# Designing a minibinder for arsenate reductase

The target is arsenate reductase from Gammaproteobacteria.

Target sequence: MSVEIYHNPRCSKSRATLALLEENGVTPDIRLYLENPPTEAQLADVISQLGITPRELLRKGEAEYKENNLNDDSLSDQQIIALMVQFPRLIERPIVITNGKARIGRPPEAVLEIL

Starting binder: ESEKERRRRMRRRLKRHLEILEEYFEIMEAEPKEKRSKEDYEDYLEEKKRYKILKKIYKLLKKLQ

This is the structural model for those sequences.
Amino acid sequence: MSVEIYHNPRCSKSRATLALLEENGVTPDIRLYLENPPTEAQLADVISQLGITPRELLRKGEAEYKENNLNDDSLSDQQIIALMVQFPRLIERPIVITNGKARIGRPPEAVLEIL
Amino acid sequence: ESEKERRRRMRRRLKRHLEILEEYFEIMEAEPKEKRSKEDYEDYLEEKKRYKILKKIYKLLKKLQ
């Protein structure tokens, strides 16, 4: 089973989610997405697997949210995805991906649903 | 599951969570302030508040054993 986590070591829930995966016998491939962001195609796939809109993945408290006018509801899904790839701090974390399914680890235990 | 077994399981889960938070605080507190985003720092402060509460709960759960 291949498991990937979009991980931010400076995020307590991301650390708790990684620890939870390890406690359940899973050693995920770790993507430090702030340094190695996904492609637009990869992020679109992840959002589809999460079952949400791109806008629902946005971290609205980040400086880049205001700086890039993400409160503009006329922005297309494709435009929002492009901005998240360009400014990866906008991406809510952690995201666990396995078996064509994805979950946000908020709370961390939510990821157990797809293992 | 007996009540005693349930309390023991709850204590273990809470202890593990406290340990994860302590590791997180070590990382955040060791970093130069210049590298810290405002949002990361606000999350850190919020987790410190939660940690205080969770530690009190842990102490209470230990008294129930």

Every structure and outcome here is a model's prediction, untested at the bench.

## The two helices and the loop between them

Trial 1 makes R13I and E39G. Binder R13 has no steady partner, while E39 pairs with target R59 and touches G61. When you put these into the binder, predicted affinity falls. No reliable binding pose emerges, so the cause is unclear.

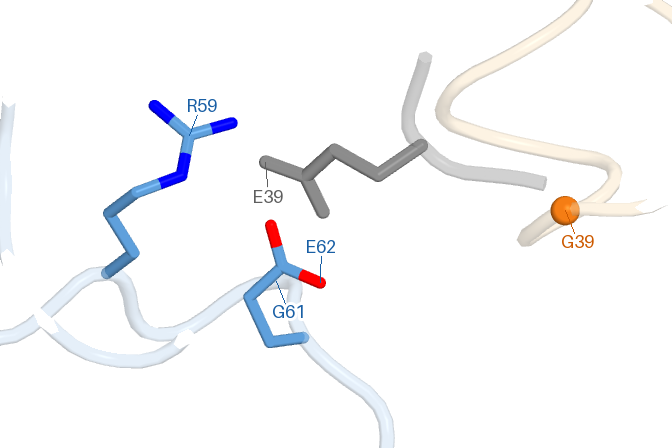
E39G overlaid on the earlier pose near target R59, G61 and E62, with the old side chain gray, the new residue orange and target residues blue. These views use one predicted model apiece and draw its polar contacts as dashes; a bond that most other predictions lack is treated as absent in the text.

Trial 2 makes E31D, D43T and R50Q. The first two positions pair with target R10 and R59; the third sits near target K13. The substitutions reduce predicted affinity. The pose is uncertain, but shorter side chains may miss those arginines.

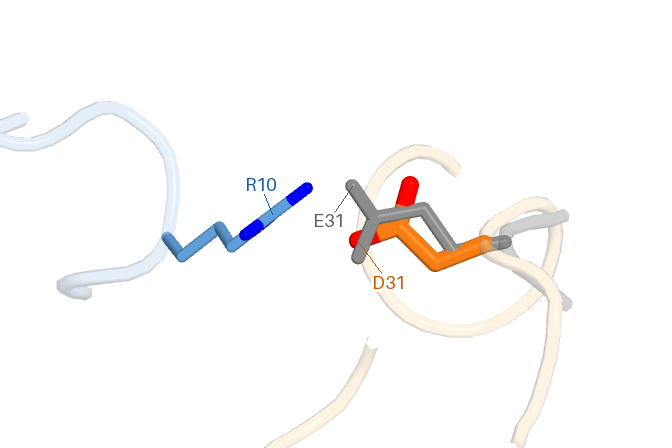
E31D overlaid on the earlier pose, beside target R10.

Trial 3 makes I27E, where isoleucine grazes target R15, and D40Q, where aspartate pairs with target R93. With both, modelled binding comes out about equal to the start, which stays the best design so far. Binder E27 replaces binder E23 as the partner of target R15, and Q40 hydrogen-bonds to target R10, plausibly an even trade.

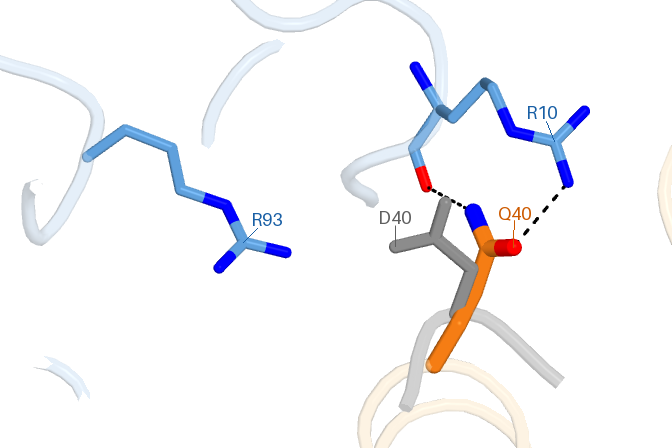
D40Q with target R10 and R93.

Trial 4 combines I27E with H17Q and E47D. Binder H17 lacks a steady contact, while E47 engages target S12 and K13. When you put these in, predicted affinity rises sharply, and all three carry forward. Binder Q17 hydrogen-bonds to the backbone of target A16 and rests against A16 and L20. Binder E27 pairs with target R15, and D47 keeps its predecessor's polar contacts. Better anchoring of helix 1 may contribute, though no change is isolated.

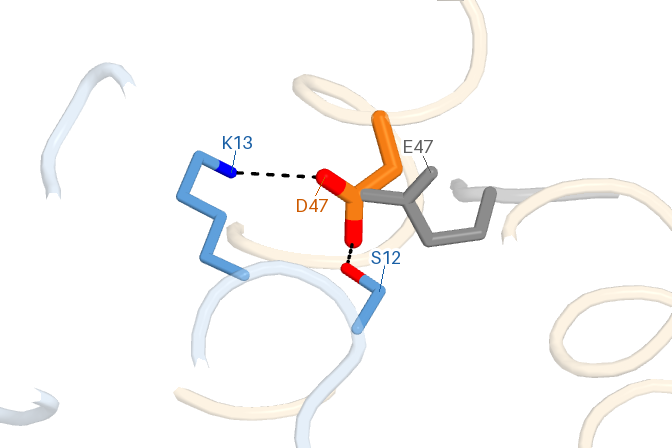
E47D with target S12 and K13.

Trial 5 makes R13S and R50E. Binder R13 now touches target L20 and pairs with target E23; binder R50 does likewise with target P108 and E109. The substitutions greatly reduce predicted affinity. Serine only brushes target L20, glutamate turns to target K13, and binder Q17 loses its hydrogen bond. Both helices probably lose support.

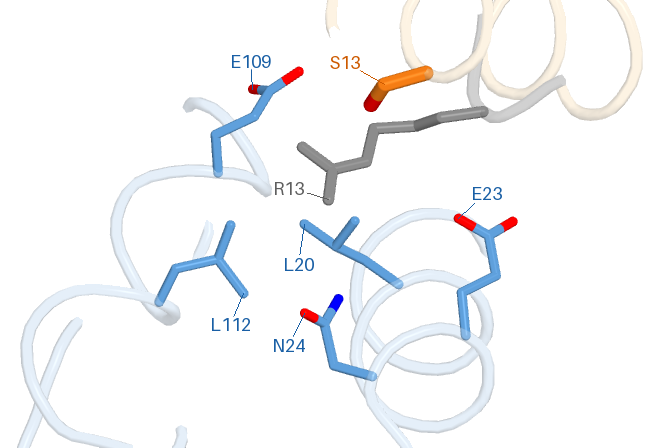
R13S near target L20 and E23.

Trial 6 makes the reversions Q17H and D47E, at positions contacting target A16 and L20, and S12 and K13, respectively. With these, computed binding comes out far weaker than for the best design so far. Histidine finds no steady partner, and glutamate loses the hydrogen bond to target S12. Since I27E remains, at least one of binder Q17 and D47 appears important.

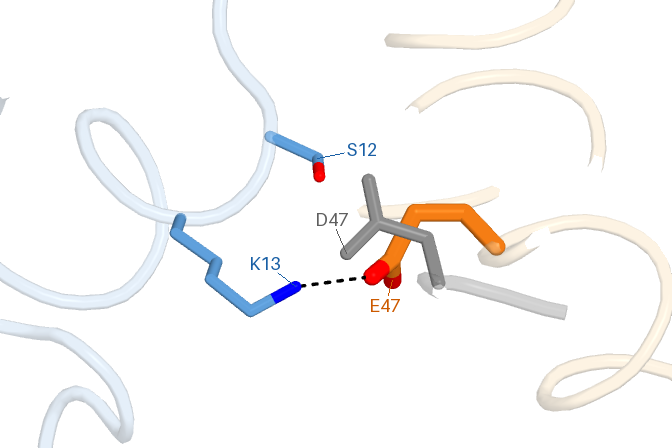
D47E with target S12 and K13.

## The target's arginines and the loop around G61

Trial 7 makes D40T and D43R. Both aspartates pair with target R59 and R93, and D43 also reaches target R106. When you put these in, predicted affinity falls steeply. The model cannot place the binder reliably; removing two acids and pointing an arginine into an arginine cluster likely turns attraction into repulsion.

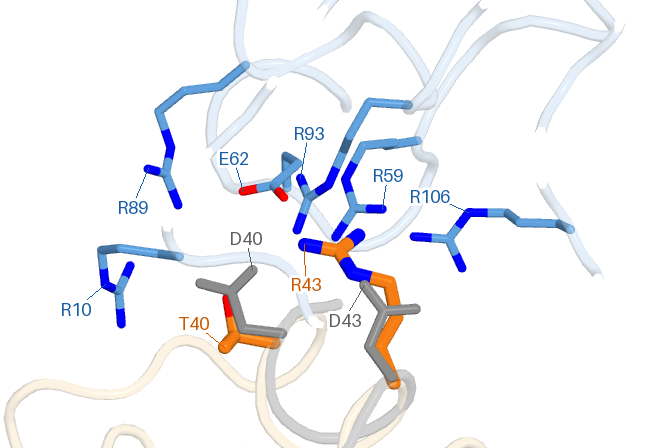
D43R and D40T overlaid on the earlier pose, near target R59, R93 and R106.

Trial 8 makes E39D and R50Y. Binder E39 lies along target R59, G61 and E62, hydrogen-bonding to the G61 backbone; binder R50 meets target P108 and E109. The substitutions strongly reduce predicted affinity. Aspartate gains a salt bridge to target R59 but loses the backbone-to-backbone bond, and tyrosine finds no steady contact. Either loss could matter.

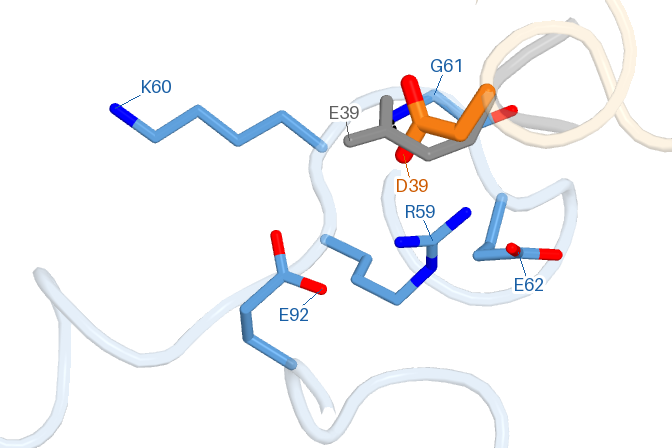
E39D with target R59, G61 and E62.

Trial 9 makes R13N, E27Y and E39W, at positions touching target L20 and E23, target R15, and the target's G61 loop. With these, modelled binding comes out much weaker than for the best design so far. No dependable pose results; lost salt bridges and aromatic bulk are both plausible causes.

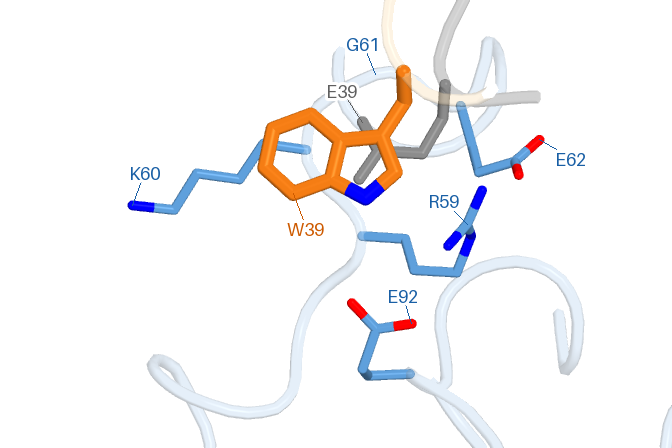
E39W with target R59, G61 and E62.

Trial 10 makes Q17K, E31D and D43K, whose old residues meet target A16 and L20, target R10, and the arginine cluster. When you put these in, predicted affinity drops sharply. The pose is unresolved, but lysine facing those arginines is a likely liability.

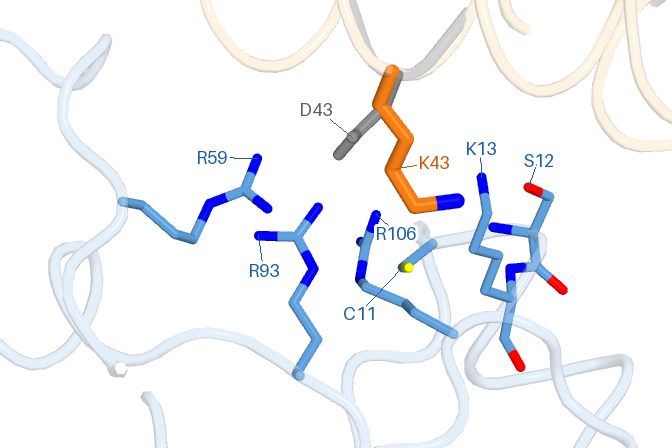
D43K overlaid on the earlier pose, near target R59, R93 and R106.

Trial 11 makes E27Y and R50N, replacing the salt-bridge partners of target R15 and E109. The substitutions greatly reduce computed affinity. No convincing complex forms in the model, perhaps because neutral side chains cannot replace either charge pair.

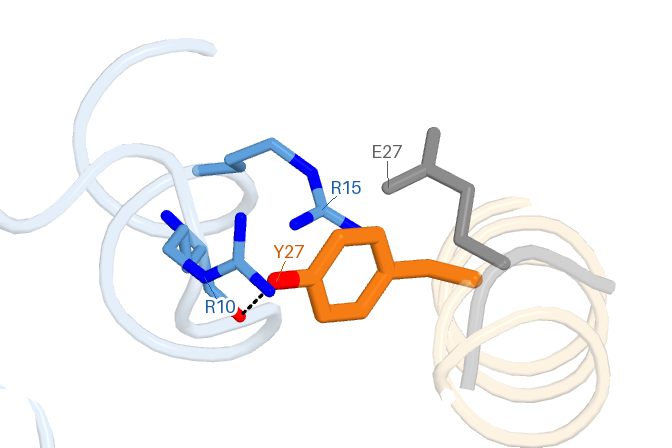
E27Y with target R10 and R15.

Trial 12 makes E31I, E39Q and R50Y, at contacts with target R10, the G61 loop, and target P108 and E109. With these, predicted binding comes out weaker than for the best design so far. Isoleucine only skims target R10, glutamine loses the backbone-to-backbone bond, and tyrosine leans on target K13 and P108. That packing apparently cannot repay the lost polar contacts.

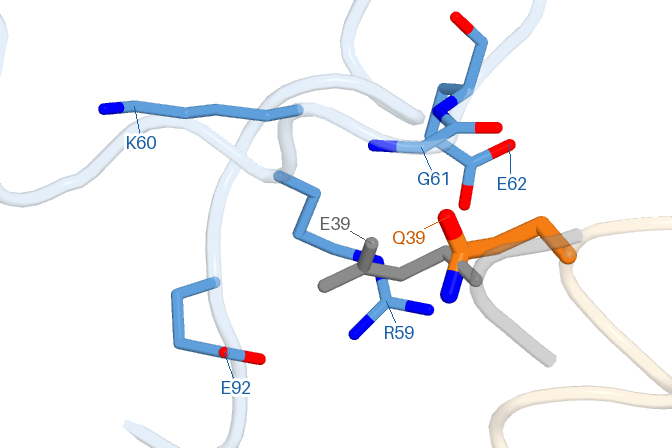
E39Q with target R59, G61 and E62.

## Helix 1 and the ends of the helix 2 contact patch

Trial 13 makes R13I and K38E. Binder R13 touches target L20 and pairs with target E23, while K38 hardly reaches target G61. When you put these in, predicted affinity rises, and both carry forward. Isoleucine rests against target E23, whose salt bridge passes to binder R12. Binder E38 settles against target G61 with a backbone-to-backbone hydrogen bond. The likely gain is a closer fit to that loop while a neighbor preserves the charge pair, though the two changes are not separated.

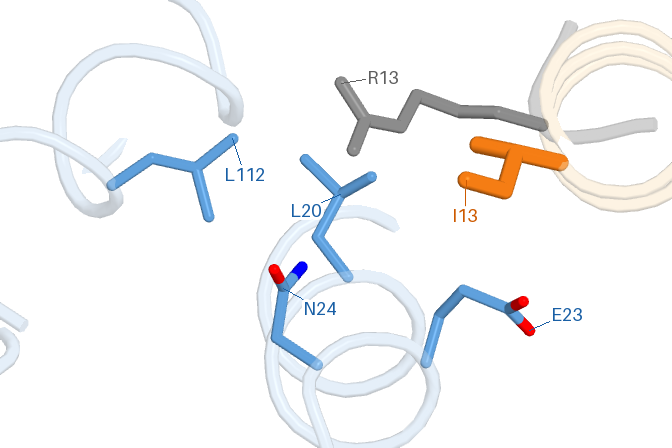
R13I near target L20 and E23.

Trial 14 makes E27W, E38L and E39Y, replacing the partner of target R15 and two residues bonded to target G61. The substitutions sharply reduce predicted affinity. Tryptophan lies against target R10, leucine loses contact, and tyrosine touches the loop without hydrogen bonds. Bulk seems a poor replacement for polar contacts here.

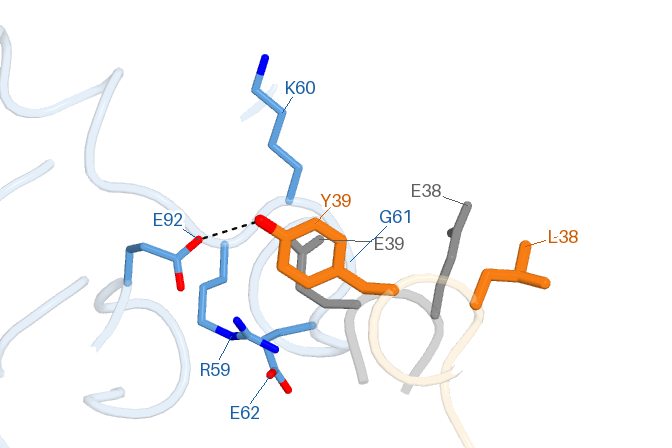
E39Y and E38L with target R59, G61 and E62.

Trial 15 makes Y24N, E39K and D43E, at contacts with target S12, the G61 loop and the arginine cluster. With these, modelled binding comes out far weaker than for the best design so far. Asparagine still touches target S12, but lysine loses the loop bonds and sits near target R59, and glutamate misses target R93. Repulsion and altered reach may both hurt.

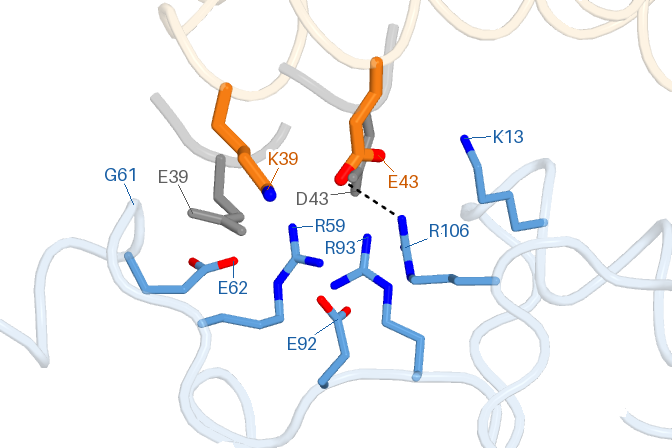
E39K and D43E with target R59, G61, R93 and R106.

Trial 16 makes Y24I and R50M, whose old residues touch target S12, and target P108 and E109. When you put these in, predicted affinity falls steeply. Isoleucine adds contacts with target R10 and R15, but methionine holds nothing steadily, and binder Q17 leaves target L20. Those losses may outweigh the added packing.

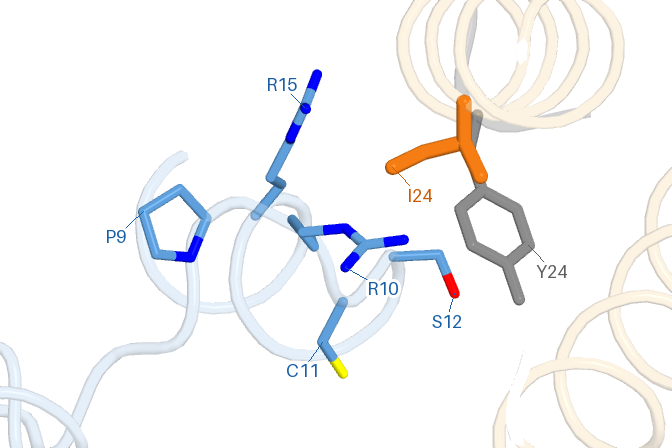
Y24I with target R10, S12 and R15.

Trial 17 makes R12E, L21P and E27D. Binder R12 and E27 pair with target E23 and R15, and L21 grazes target S12. The substitutions greatly reduce predicted affinity, leaving no trustworthy pose. Proline may disrupt helix 1, and the new glutamate may repel target E23.

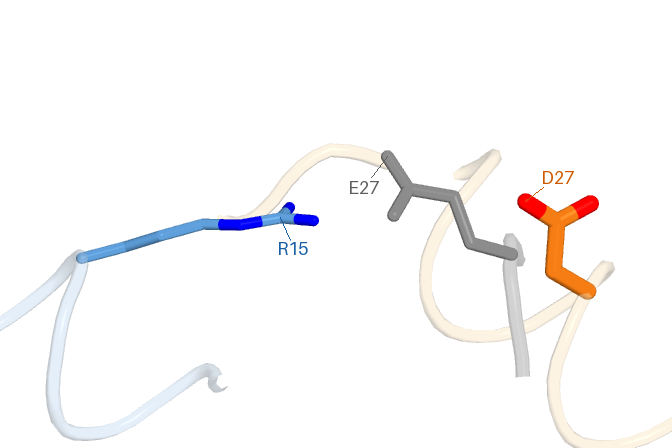
E27D overlaid on the earlier pose, beside target R15.

Trial 18 makes E39G and R50Y, at contacts with the G61 loop and target P108 and E109. With both, computed binding comes out about equal to the best design so far, and neither is kept. Glycine's backbone hydrogen-bonds to target R59 and G61, while tyrosine touches target P108 and hydrogen-bonds to E109. This suggests that binder position 39 works largely through its backbone, and that tyrosine can serve at 50 in some settings.

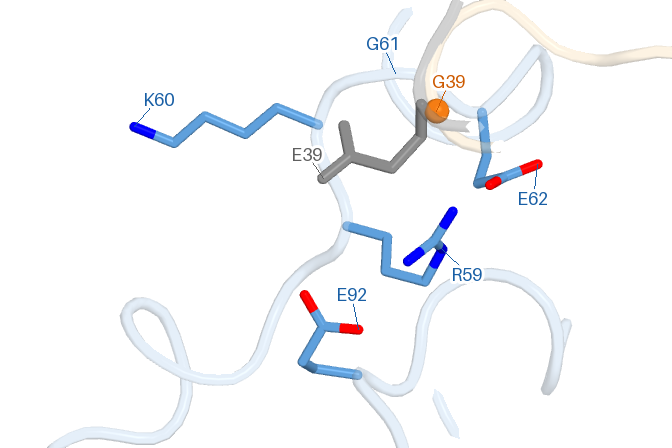
E39G with target R59, G61 and E62.

## The whole interface

The overall best comes from trial 13. It carries R13I, H17Q, I27E, K38E and E47D, has a confidently modelled interface, and is predicted to bind far better than the start.

Final binder: ESEKERRRRMRRILKRQLEILEEYFEEMEAEPKEKRSEEDYEDYLEDKKRYKILKKIYKLLKKLQ

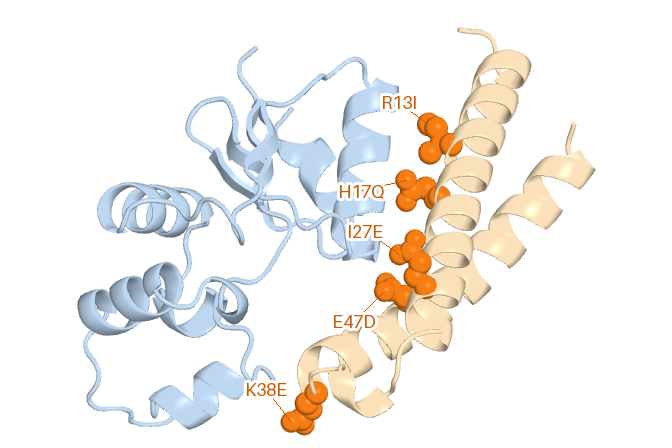
The final complex, target pale blue and binder pale orange, with side chains that differ from the start as orange spheres.

The predictions favor an acidic binder face against this target's basic surface. Binder E27 and E31 meet target R15 and R10, binder D40 and D43 meet the cluster around target R59 and R93, and binder E46 and D47 meet target K13. They also favor the pairing of glutamine at binder 17 and aspartate at 47, which hydrogen-bond to target A16 and S12, along with backbone bonds from binder 38 and 39 to target G61.

At the edges, isoleucine fits binder 13 when R12 covers target E23, and binder 50 does best with a side chain that reaches both target P108 and E109. The predictions argue against positive charge at binder 39 or 43, aromatics at 27 or 39, and proline within helix 1. Because every trial combines changes, these preferences remain inferences.